The target is 3-dehydroquinate dehydratase.

Target sequence: MKNILLINGPNLNLLGTREPQIYGADTLADVERRLIESAAGRGVAVQCFQSNSEGGLVDRIHAARDEGVDAVIINAGAYTHTSVAIRDALAGVAIPFVEVHISNVHRREPFRHHSYLSDLAEGVIVGLGVYGYEAALDFLIRRQG

Starting minibinder: SREEEIRRLKEEILEIVKKIEKRGKNPRQDEALAKAALRVVRNSDDPDQLRNLLEVAKRYENP

Predicted complex (target, then binder):
Amino acid sequence: MKNILLINGPNLNLLGTREPQIYGADTLADVERRLIESAAGRGVAVQCFQSNSEGGLVDRIHAARDEGVDAVIINAGAYTHTSVAIRDALAGVAIPFVEVHISNVHRREPFRHHSYLSDLAEGVIVGLGVYGYEAALDFLIRRQG
Amino acid sequence: SREEEIRRLKEEILEIVKKIEKRGKNPRQDEALAKAALRVVRNSDDPDQLRNLLEVAKRYENP
Repeated sequence: MKNILLINGPNLNLLGTREPQIYGADTLADVERRLIESAAGRGVAVQCFQSNSEGGLVDRIHAARDEGVDAVIINAGAYTHTSVAIRDALAGVAIPFVEVHISNVHRREPFRHHSYLSDLAEGVIVGLGVYGYEAALDFLIRRQG
Repeated sequence: SREEEIRRLKEEILEIVKKIEKRGKNPRQDEALAKAALRVVRNSDDPDQLRNLLEVAKRYENP
């Protein structure tokens, strides 16, 4: 395990300022910094990408294969529940990934209860706040290294 | 010597990190890497840890 890609989908650029009672006060920059620092101490590079665009997320996933990305941590936001396109991109590049949700989506609206990604994921982490990103990182480093 | 290798590894790590920051492609991530690298360089004389960090820095330089 040498190169991990963190992908965040729509609205995650607002993390830390939007609905902190649900998502907490940590910003996306705080999450990225912590993952980069933790992984670097363990000999792993973390690339980070966020987009509100479904096509942008698909294109980033495609580029990950050419870059030799070993694993993906993905919080696809709302596209988790709607996007066959992102599902097919992940399946097509065949890079192992962990699906992360900051909130426990099973305690929210019914339309959040289904994921197009979960049956392809190496694991799914829900409802542990931003710690879920760190748990995903640790899981990937331990399982492959 | 081991001491010479450690010094060379530390110098090379910091040189690559400076190049990455000067390029300016991803300022927040580059800063996070730079802070992590400086902490390790200042606090470690373990050649294996330094070699691992050097490889990480190279990946950020040429992804």

All structures and binding effects described here are computed predictions, not laboratory measurements.

## Positions 59 and 63

What happens when the binder has serine in place of Arg59 and lysine in place of Pro63?

Binding is expected to stay about the same. Ser59 trades arginine's packing against target Lys2 and Ala45 for a hydrogen bond to target Asn3, while Lys63 settles against target Gln47. Gains and losses may cancel. The starting design remains the template, the best so far.

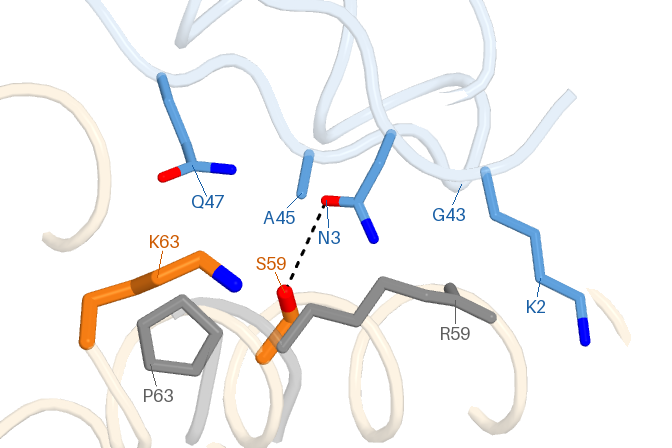
Serine in place of Arg59 and lysine in place of Pro63, with old side chains gray, new ones orange, and target residues including Asn3 and Gln47 blue. These views use one predicted model apiece and draw its polar contacts as dashes; the text follows the consensus of the predictions, so the two can differ.

## Positions 32 and 60

How about valine in place of Ala32 and tryptophan in place of Tyr60?

This pair is expected to help, and both mutations enter the template. Val32 keeps alanine's contact with target Arg33 and exchanges the target's Ile36 for its Glu32. Trp60 covers target Ile36, giving up tyrosine's packing on target Ala45 and Val46 and its hydrogen bond to the latter's backbone. Better burial of nonpolar surface could explain the gain, though neither mutation is tested alone.

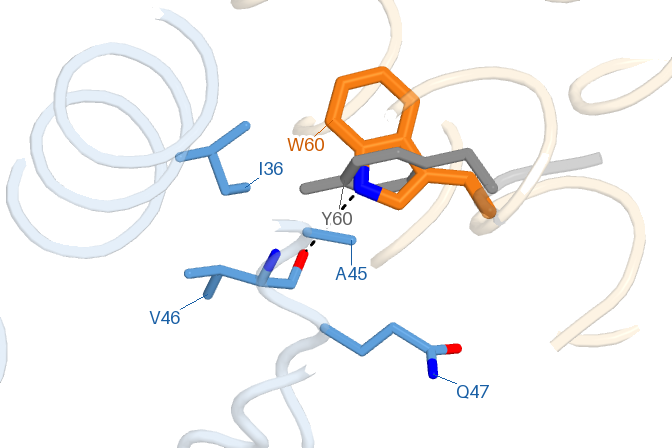
Tryptophan in place of Tyr60, with target Ile36, Ala45 and Val46.

## Positions 33, 56 and 60

What comes of serine in place of Leu33, isoleucine in place of Val56 and methionine in place of Trp60?

They are expected to hurt badly. Ile56 keeps valine's contacts, but Ser33 and Met60 largely abandon target Ile36, and binder Gln29 loses its hydrogen bond to the backbone of target Cys48. Uncovering the hydrophobic Ile36 is a plausible cause.

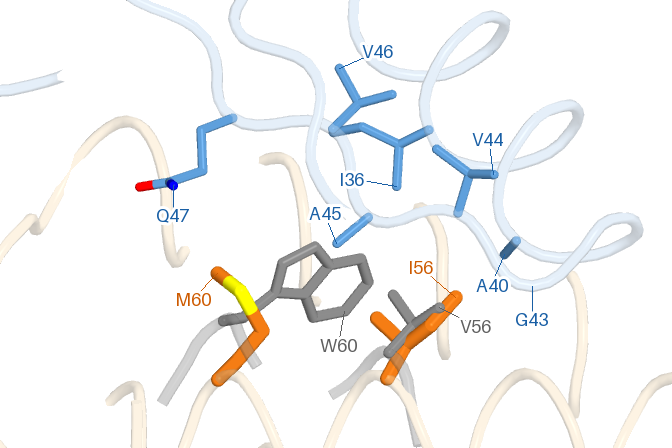
Isoleucine in place of Val56 and methionine in place of Trp60, with target Ile36, Ala45 and Gln47.

## Positions 53 and 59

How does a candidate fare with methionine in place of Leu53 and tryptophan in place of Arg59?

Predicted binding suffers greatly. Met53 fits closer against target Ala40, but Trp59 keeps only the packing on target Lys2, losing arginine's contact with target Ala45 and its hydrogen bonds to the target backbone at Lys2 and Gly43. Added bulk apparently fails to compensate.

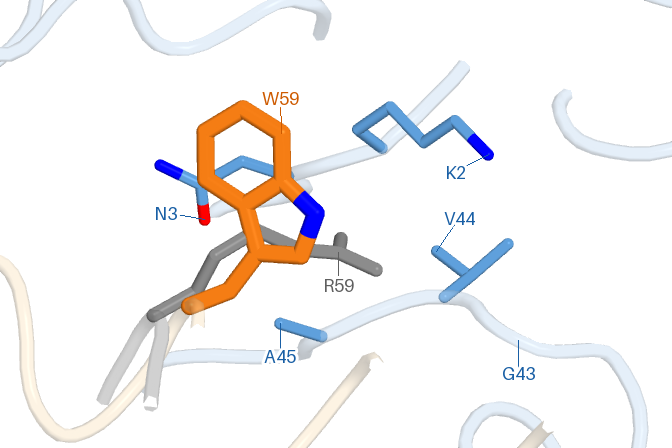
Tryptophan in place of Arg59, with target Lys2, Gly43 and Ala45.

## Positions 33, 52 and 59

What about valine in place of Leu33, valine in place of Asn52 and lysine in place of Arg59?

These mutations are expected to hurt severely. In the template, Leu33 lies against target Ile36, while Asn52 and Arg59 hydrogen-bond to the target's backbone. The candidate cannot be placed reliably, so its contacts are unknown.

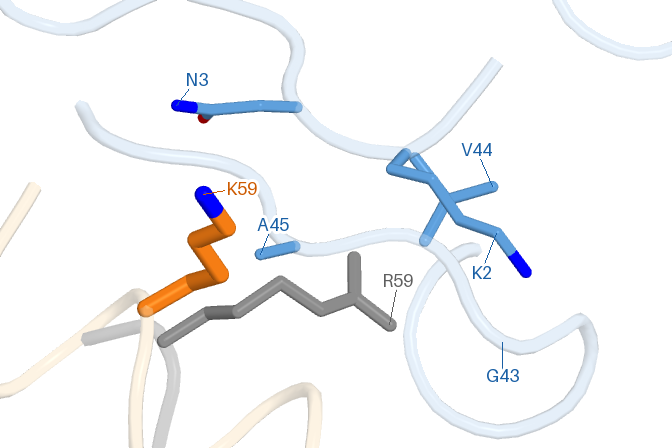
Lysine in place of Arg59, with target Lys2, Gly43 and Ala45.

## Positions 28 and 39

What follows from methionine in place of Arg28 and glycine in place of Arg39?

The expected harm is large. Both arginines' salt bridges vanish, to target Glu32 and Glu37 respectively. Losing that charge pairing probably matters, and glycine may also loosen the binder's second helix.

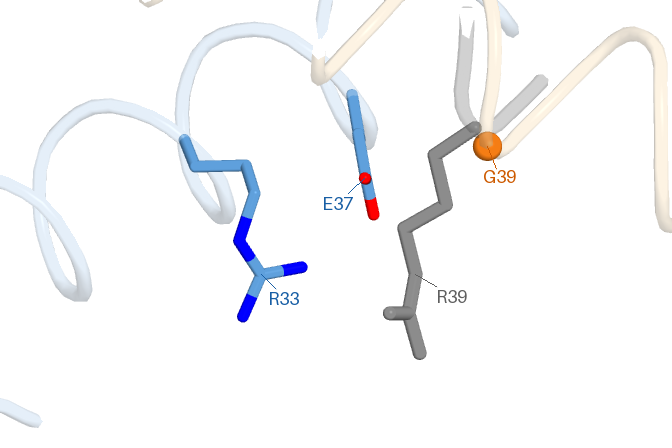
Glycine in place of Arg39, with target Arg33 and Glu37.

## Positions 52 and 59

What does the binder make of glutamate in place of Asn52 and tyrosine in place of Arg59?

Together they are expected to help, and both carry forward. The binder shifts, and Tyr59 rests against target Asn3 and Ala45, replacing arginine's backbone hydrogen bonds with one to the backbone of target Glu67. Glu52 only grazes the target, but binder Gln49 takes over asparagine's bond to the backbone of target Gly41. Tyrosine may suit this spot by combining a packing ring with a hydroxyl.

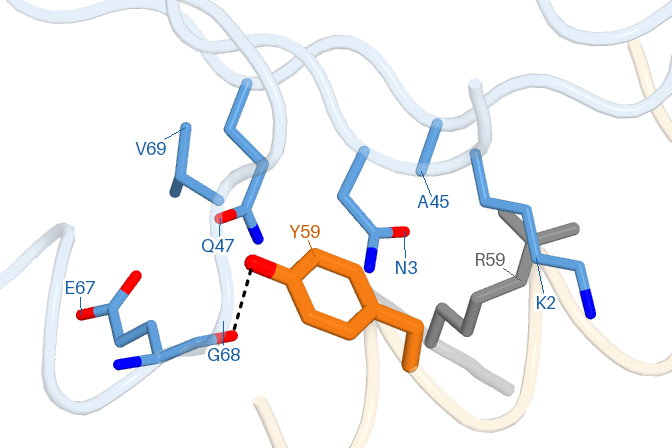
Tyrosine in place of Arg59, with target Asn3, Ala45 and Glu67.

## Positions 10, 26 and 45

What is the effect of arginine in place of Lys10, arginine in place of Asn26 and glutamate in place of Asp45?

The combination is expected to hurt. Where asparagine brushes target Cys48, Arg26 packs against and hydrogen-bonds to target Gln47. The other positions make no lasting contact, so the interface leaves the loss unexplained.

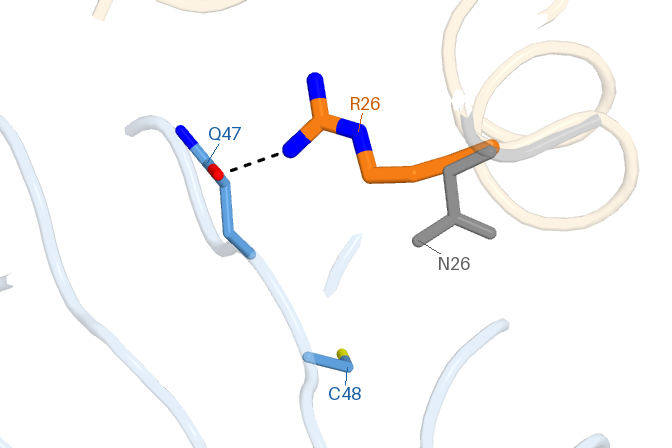
Arginine in place of Asn26, with target Gln47 and Cys48.

## Positions 26 and 43

And if arginine in place of Asn26 comes with aspartate in place of Asn43?

This pairing is expected to hurt considerably. Arg26 again bonds to target Gln47, and binder position 43 stays off the target. The contacts offer no explanation, but show that a new hydrogen bond guarantees little.

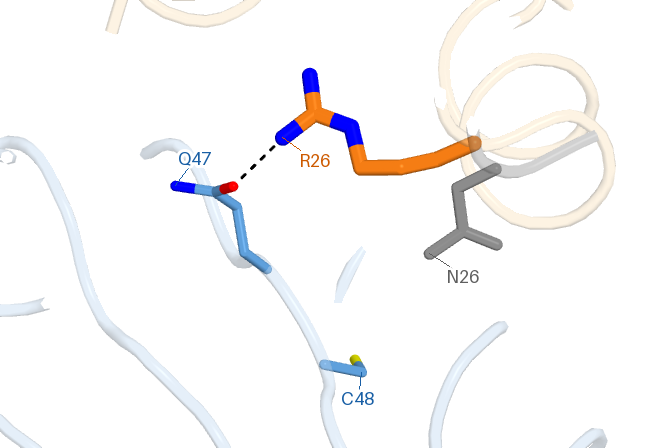
Arginine in place of Asn26, beside target Gln47 and Cys48.

## Positions 19, 55 and 57

What results from glutamate in place of Lys19, glycine in place of Glu55 and valine in place of Ala57?

The trio is expected to help, making this candidate the template. None of these positions touches the target consistently, before or after. An effect on the binder's own fold or charge is possible, but the contacts cannot say.

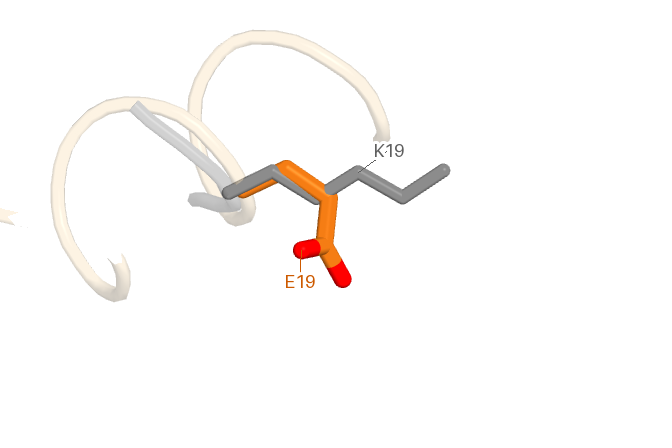
Glutamate in place of Lys19, with no target residue near enough to draw.

## Positions 32, 33 and 52

How do leucine in place of Val32, glutamate in place of Leu33 and arginine in place of Glu52 play out?

Heavy damage to binding is expected. The binder sits differently, and none of the new residues holds on to the target. Val32 and Leu33 both cover target Ile36 in the template, a nonpolar patch where a charge is probably unwelcome.

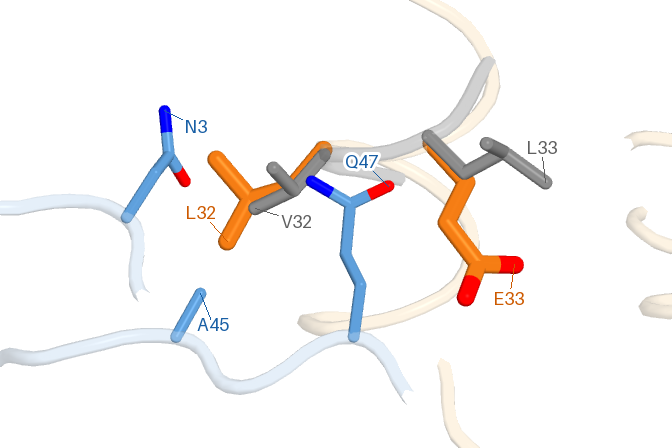
Leucine in place of Val32 and glutamate in place of Leu33, with the old binder overlaid on the new pose and target Asn3, Ala45 and Gln47 drawn.

## Positions 29, 32 and 52

What if the binder carries serine in place of Gln29, leucine in place of Val32 and aspartate in place of Glu52?

That is expected to hurt greatly, and no dependable pose emerges. Serine may be too short to reproduce glutamine's packing on target Ile36 and bond to the backbone of target Cys48, while leucine may crowd valine's site.

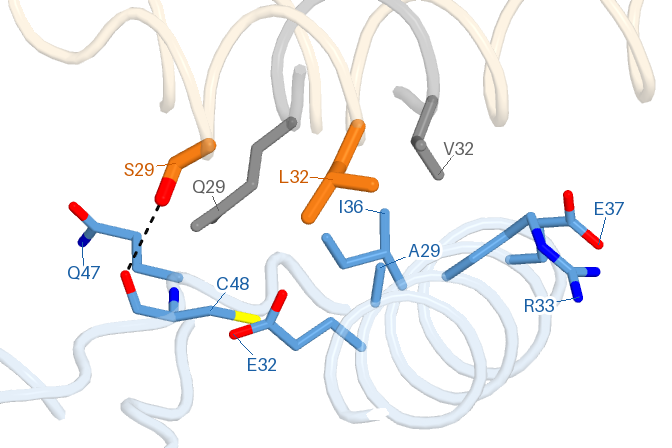
Serine in place of Gln29 and leucine in place of Val32, with target Arg33, Ile36 and Cys48.

## Positions 28 and 59

Where do leucine in place of Arg28 and phenylalanine in place of Tyr59 lead?

They are expected to hurt sharply. Leu28 loses arginine's contact with target Ala29. Phe59 still lies against target Asn3 and Ala45 and adds target Gln47, but lacks the hydroxyl to bond with target Glu67. Either loss could be responsible.

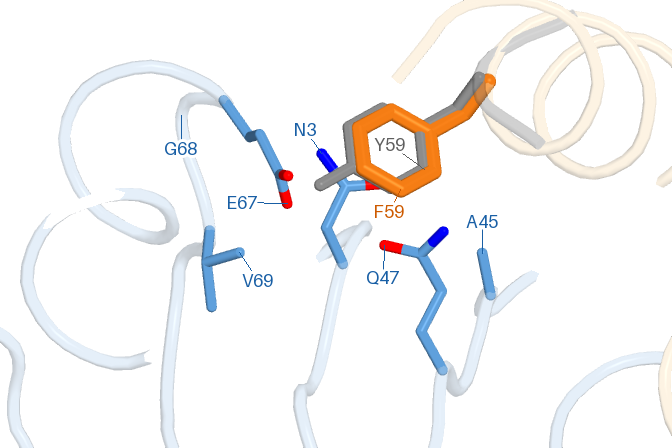
Phenylalanine in place of Tyr59, with target Asn3, Ala45 and Glu67.

## Positions 10, 31 and 52

How about arginine in place of Lys10, alanine in place of Glu31 and lysine in place of Glu52?

Little change is expected, and the template stays. The first two positions remain off the target, and Lys52, like glutamate, only skims target Gly43. This peripheral position seems to tolerate a charge reversal.

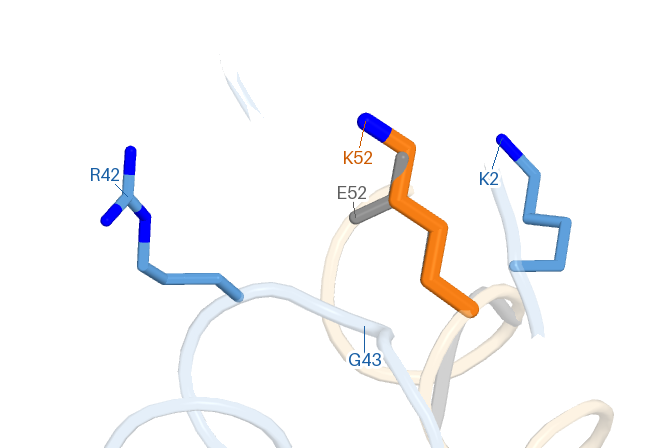
Lysine in place of Glu52, with target Lys2, Arg42 and Gly43.

## Positions 29, 53 and 56

What happens with histidine in place of Gln29, tyrosine in place of Leu53 and isoleucine in place of Val56?

The set is expected to hurt severely, leaving the binder's placement uncertain. In the template, Gln29 bonds to target Cys48, Leu53 grazes target Ala40, and Val56 fits against target Gly43, Val44 and Ala45. Bulkier residues might disturb this fit.

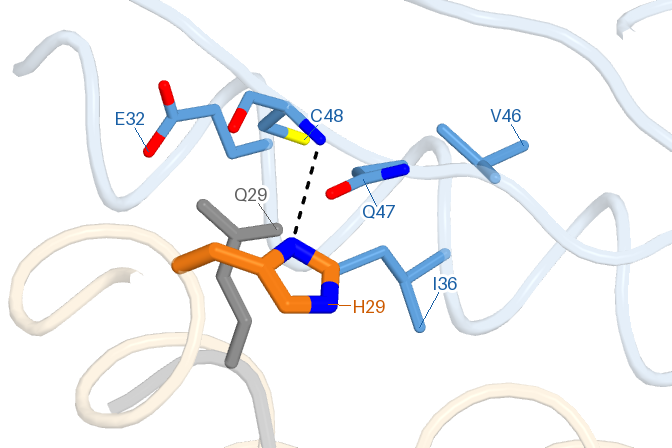
Histidine in place of Gln29, with target Ile36, Gln47 and Cys48.

## Positions 28 and 59 again

How does binding respond to valine in place of Arg28 and glutamine in place of Tyr59?

A large loss is expected. Val28 lets go of target Ala29, and Gln59 keeps tyrosine's packing without its bond to target Glu67. Binder Gln49 also loses its bond to target Gly41. Again, the changes at 28 and 59 cannot be separated.

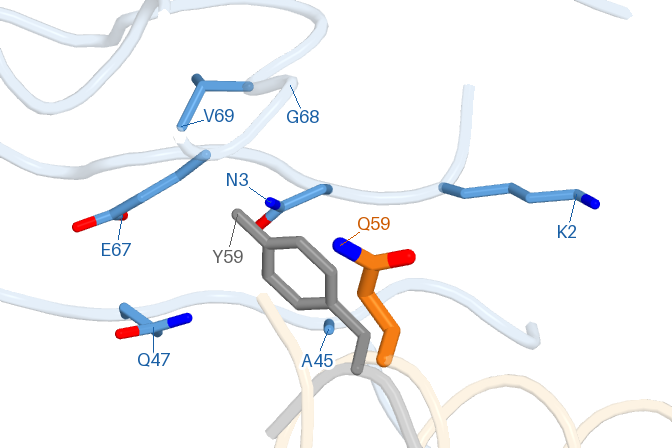
Glutamine in place of Tyr59, with target Asn3, Ala45 and Glu67.

## Positions 26 and 40

What does arginine in place of Asn26 do alongside isoleucine in place of Val40?

The pair is expected to be roughly neutral and is not kept. Arg26 gains a hydrogen bond to target Gln47, while Ile40 adds a glancing touch of target Ala40 to valine's light contact with target Gly41. The earlier losses with Arg26 may therefore reflect its partner mutations or the older template.

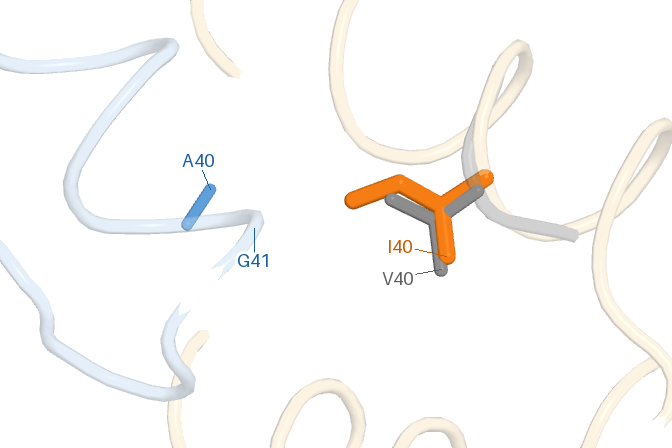
Isoleucine in place of Val40, with target Ala40 and Gly41.

## Positions 33 and 36

What comes of threonine in place of Leu33 and phenylalanine in place of Ala36?

These mutations are expected to hurt badly, and the candidate finds no convincing pose. Threonine may cover target Ile36 less well than leucine, and phenylalanine may not fit where alanine meets target Glu37.

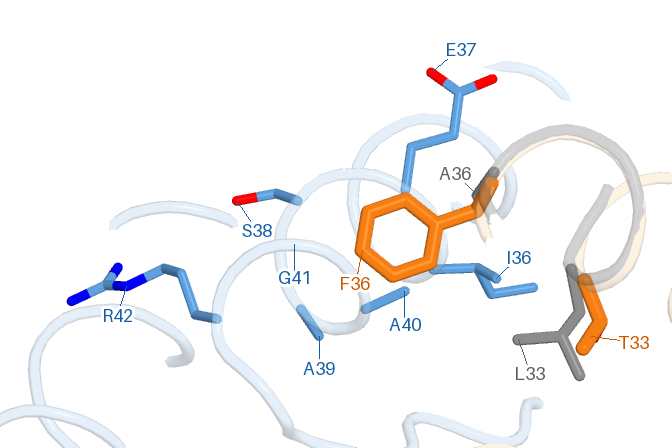
Threonine in place of Leu33 and phenylalanine in place of Ala36, overlaid on the template's pose, with target Ile36, Glu37 and Ala40.

## What the predictions favor

The best design, predicted to bind far better than the start, comes from the candidate mutated at 19, 55 and 57. Its accumulated changes are Glu19, Val32, Glu52, Gly55, Val57, Tyr59 and Trp60.

Final sequence: SREEEIRRLKEEILEIVKEIEKRGKNPRQDEVLAKAALRVVRNSDDPDQLRELLGVVKYWENP

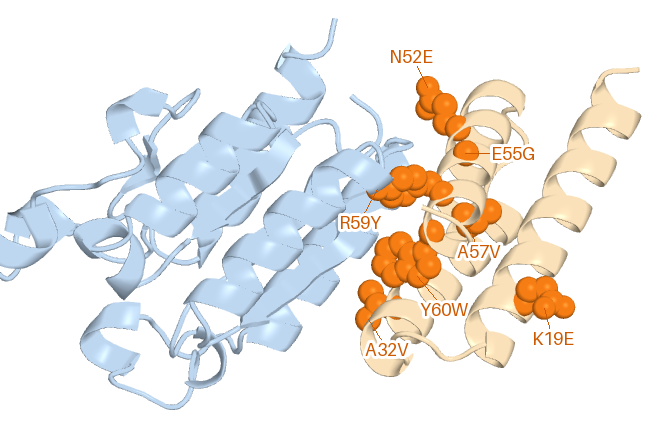
The final complex, with the target pale blue, the binder pale orange and side chains that differ from the start as orange spheres.

The predictions favor a binder whose second and third helices cover target Ile36 with nonpolar side chains: valine at 32, leucine at 33 and tryptophan at 60. Compact residues complete the fit, with binder Ala36 against target Glu37 and binder Val56 against the target stretch from Gly43 to Ala45.

They also favor side chains that hydrogen-bond to the target's backbone, as binder Gln29, Gln49 and Tyr59 do to target Cys48, Gly41 and Glu67, respectively. Binder Arg28 and Arg39 appear worth keeping, while position 52 can accept glutamate or lysine.

The models disfavor smaller or polar residues at binder position 33, added bulk beyond Val32, Ala36 or Val56, and replacement of Gln29 or Tyr59. Because every candidate combines mutations, each of these preferences remains an inference.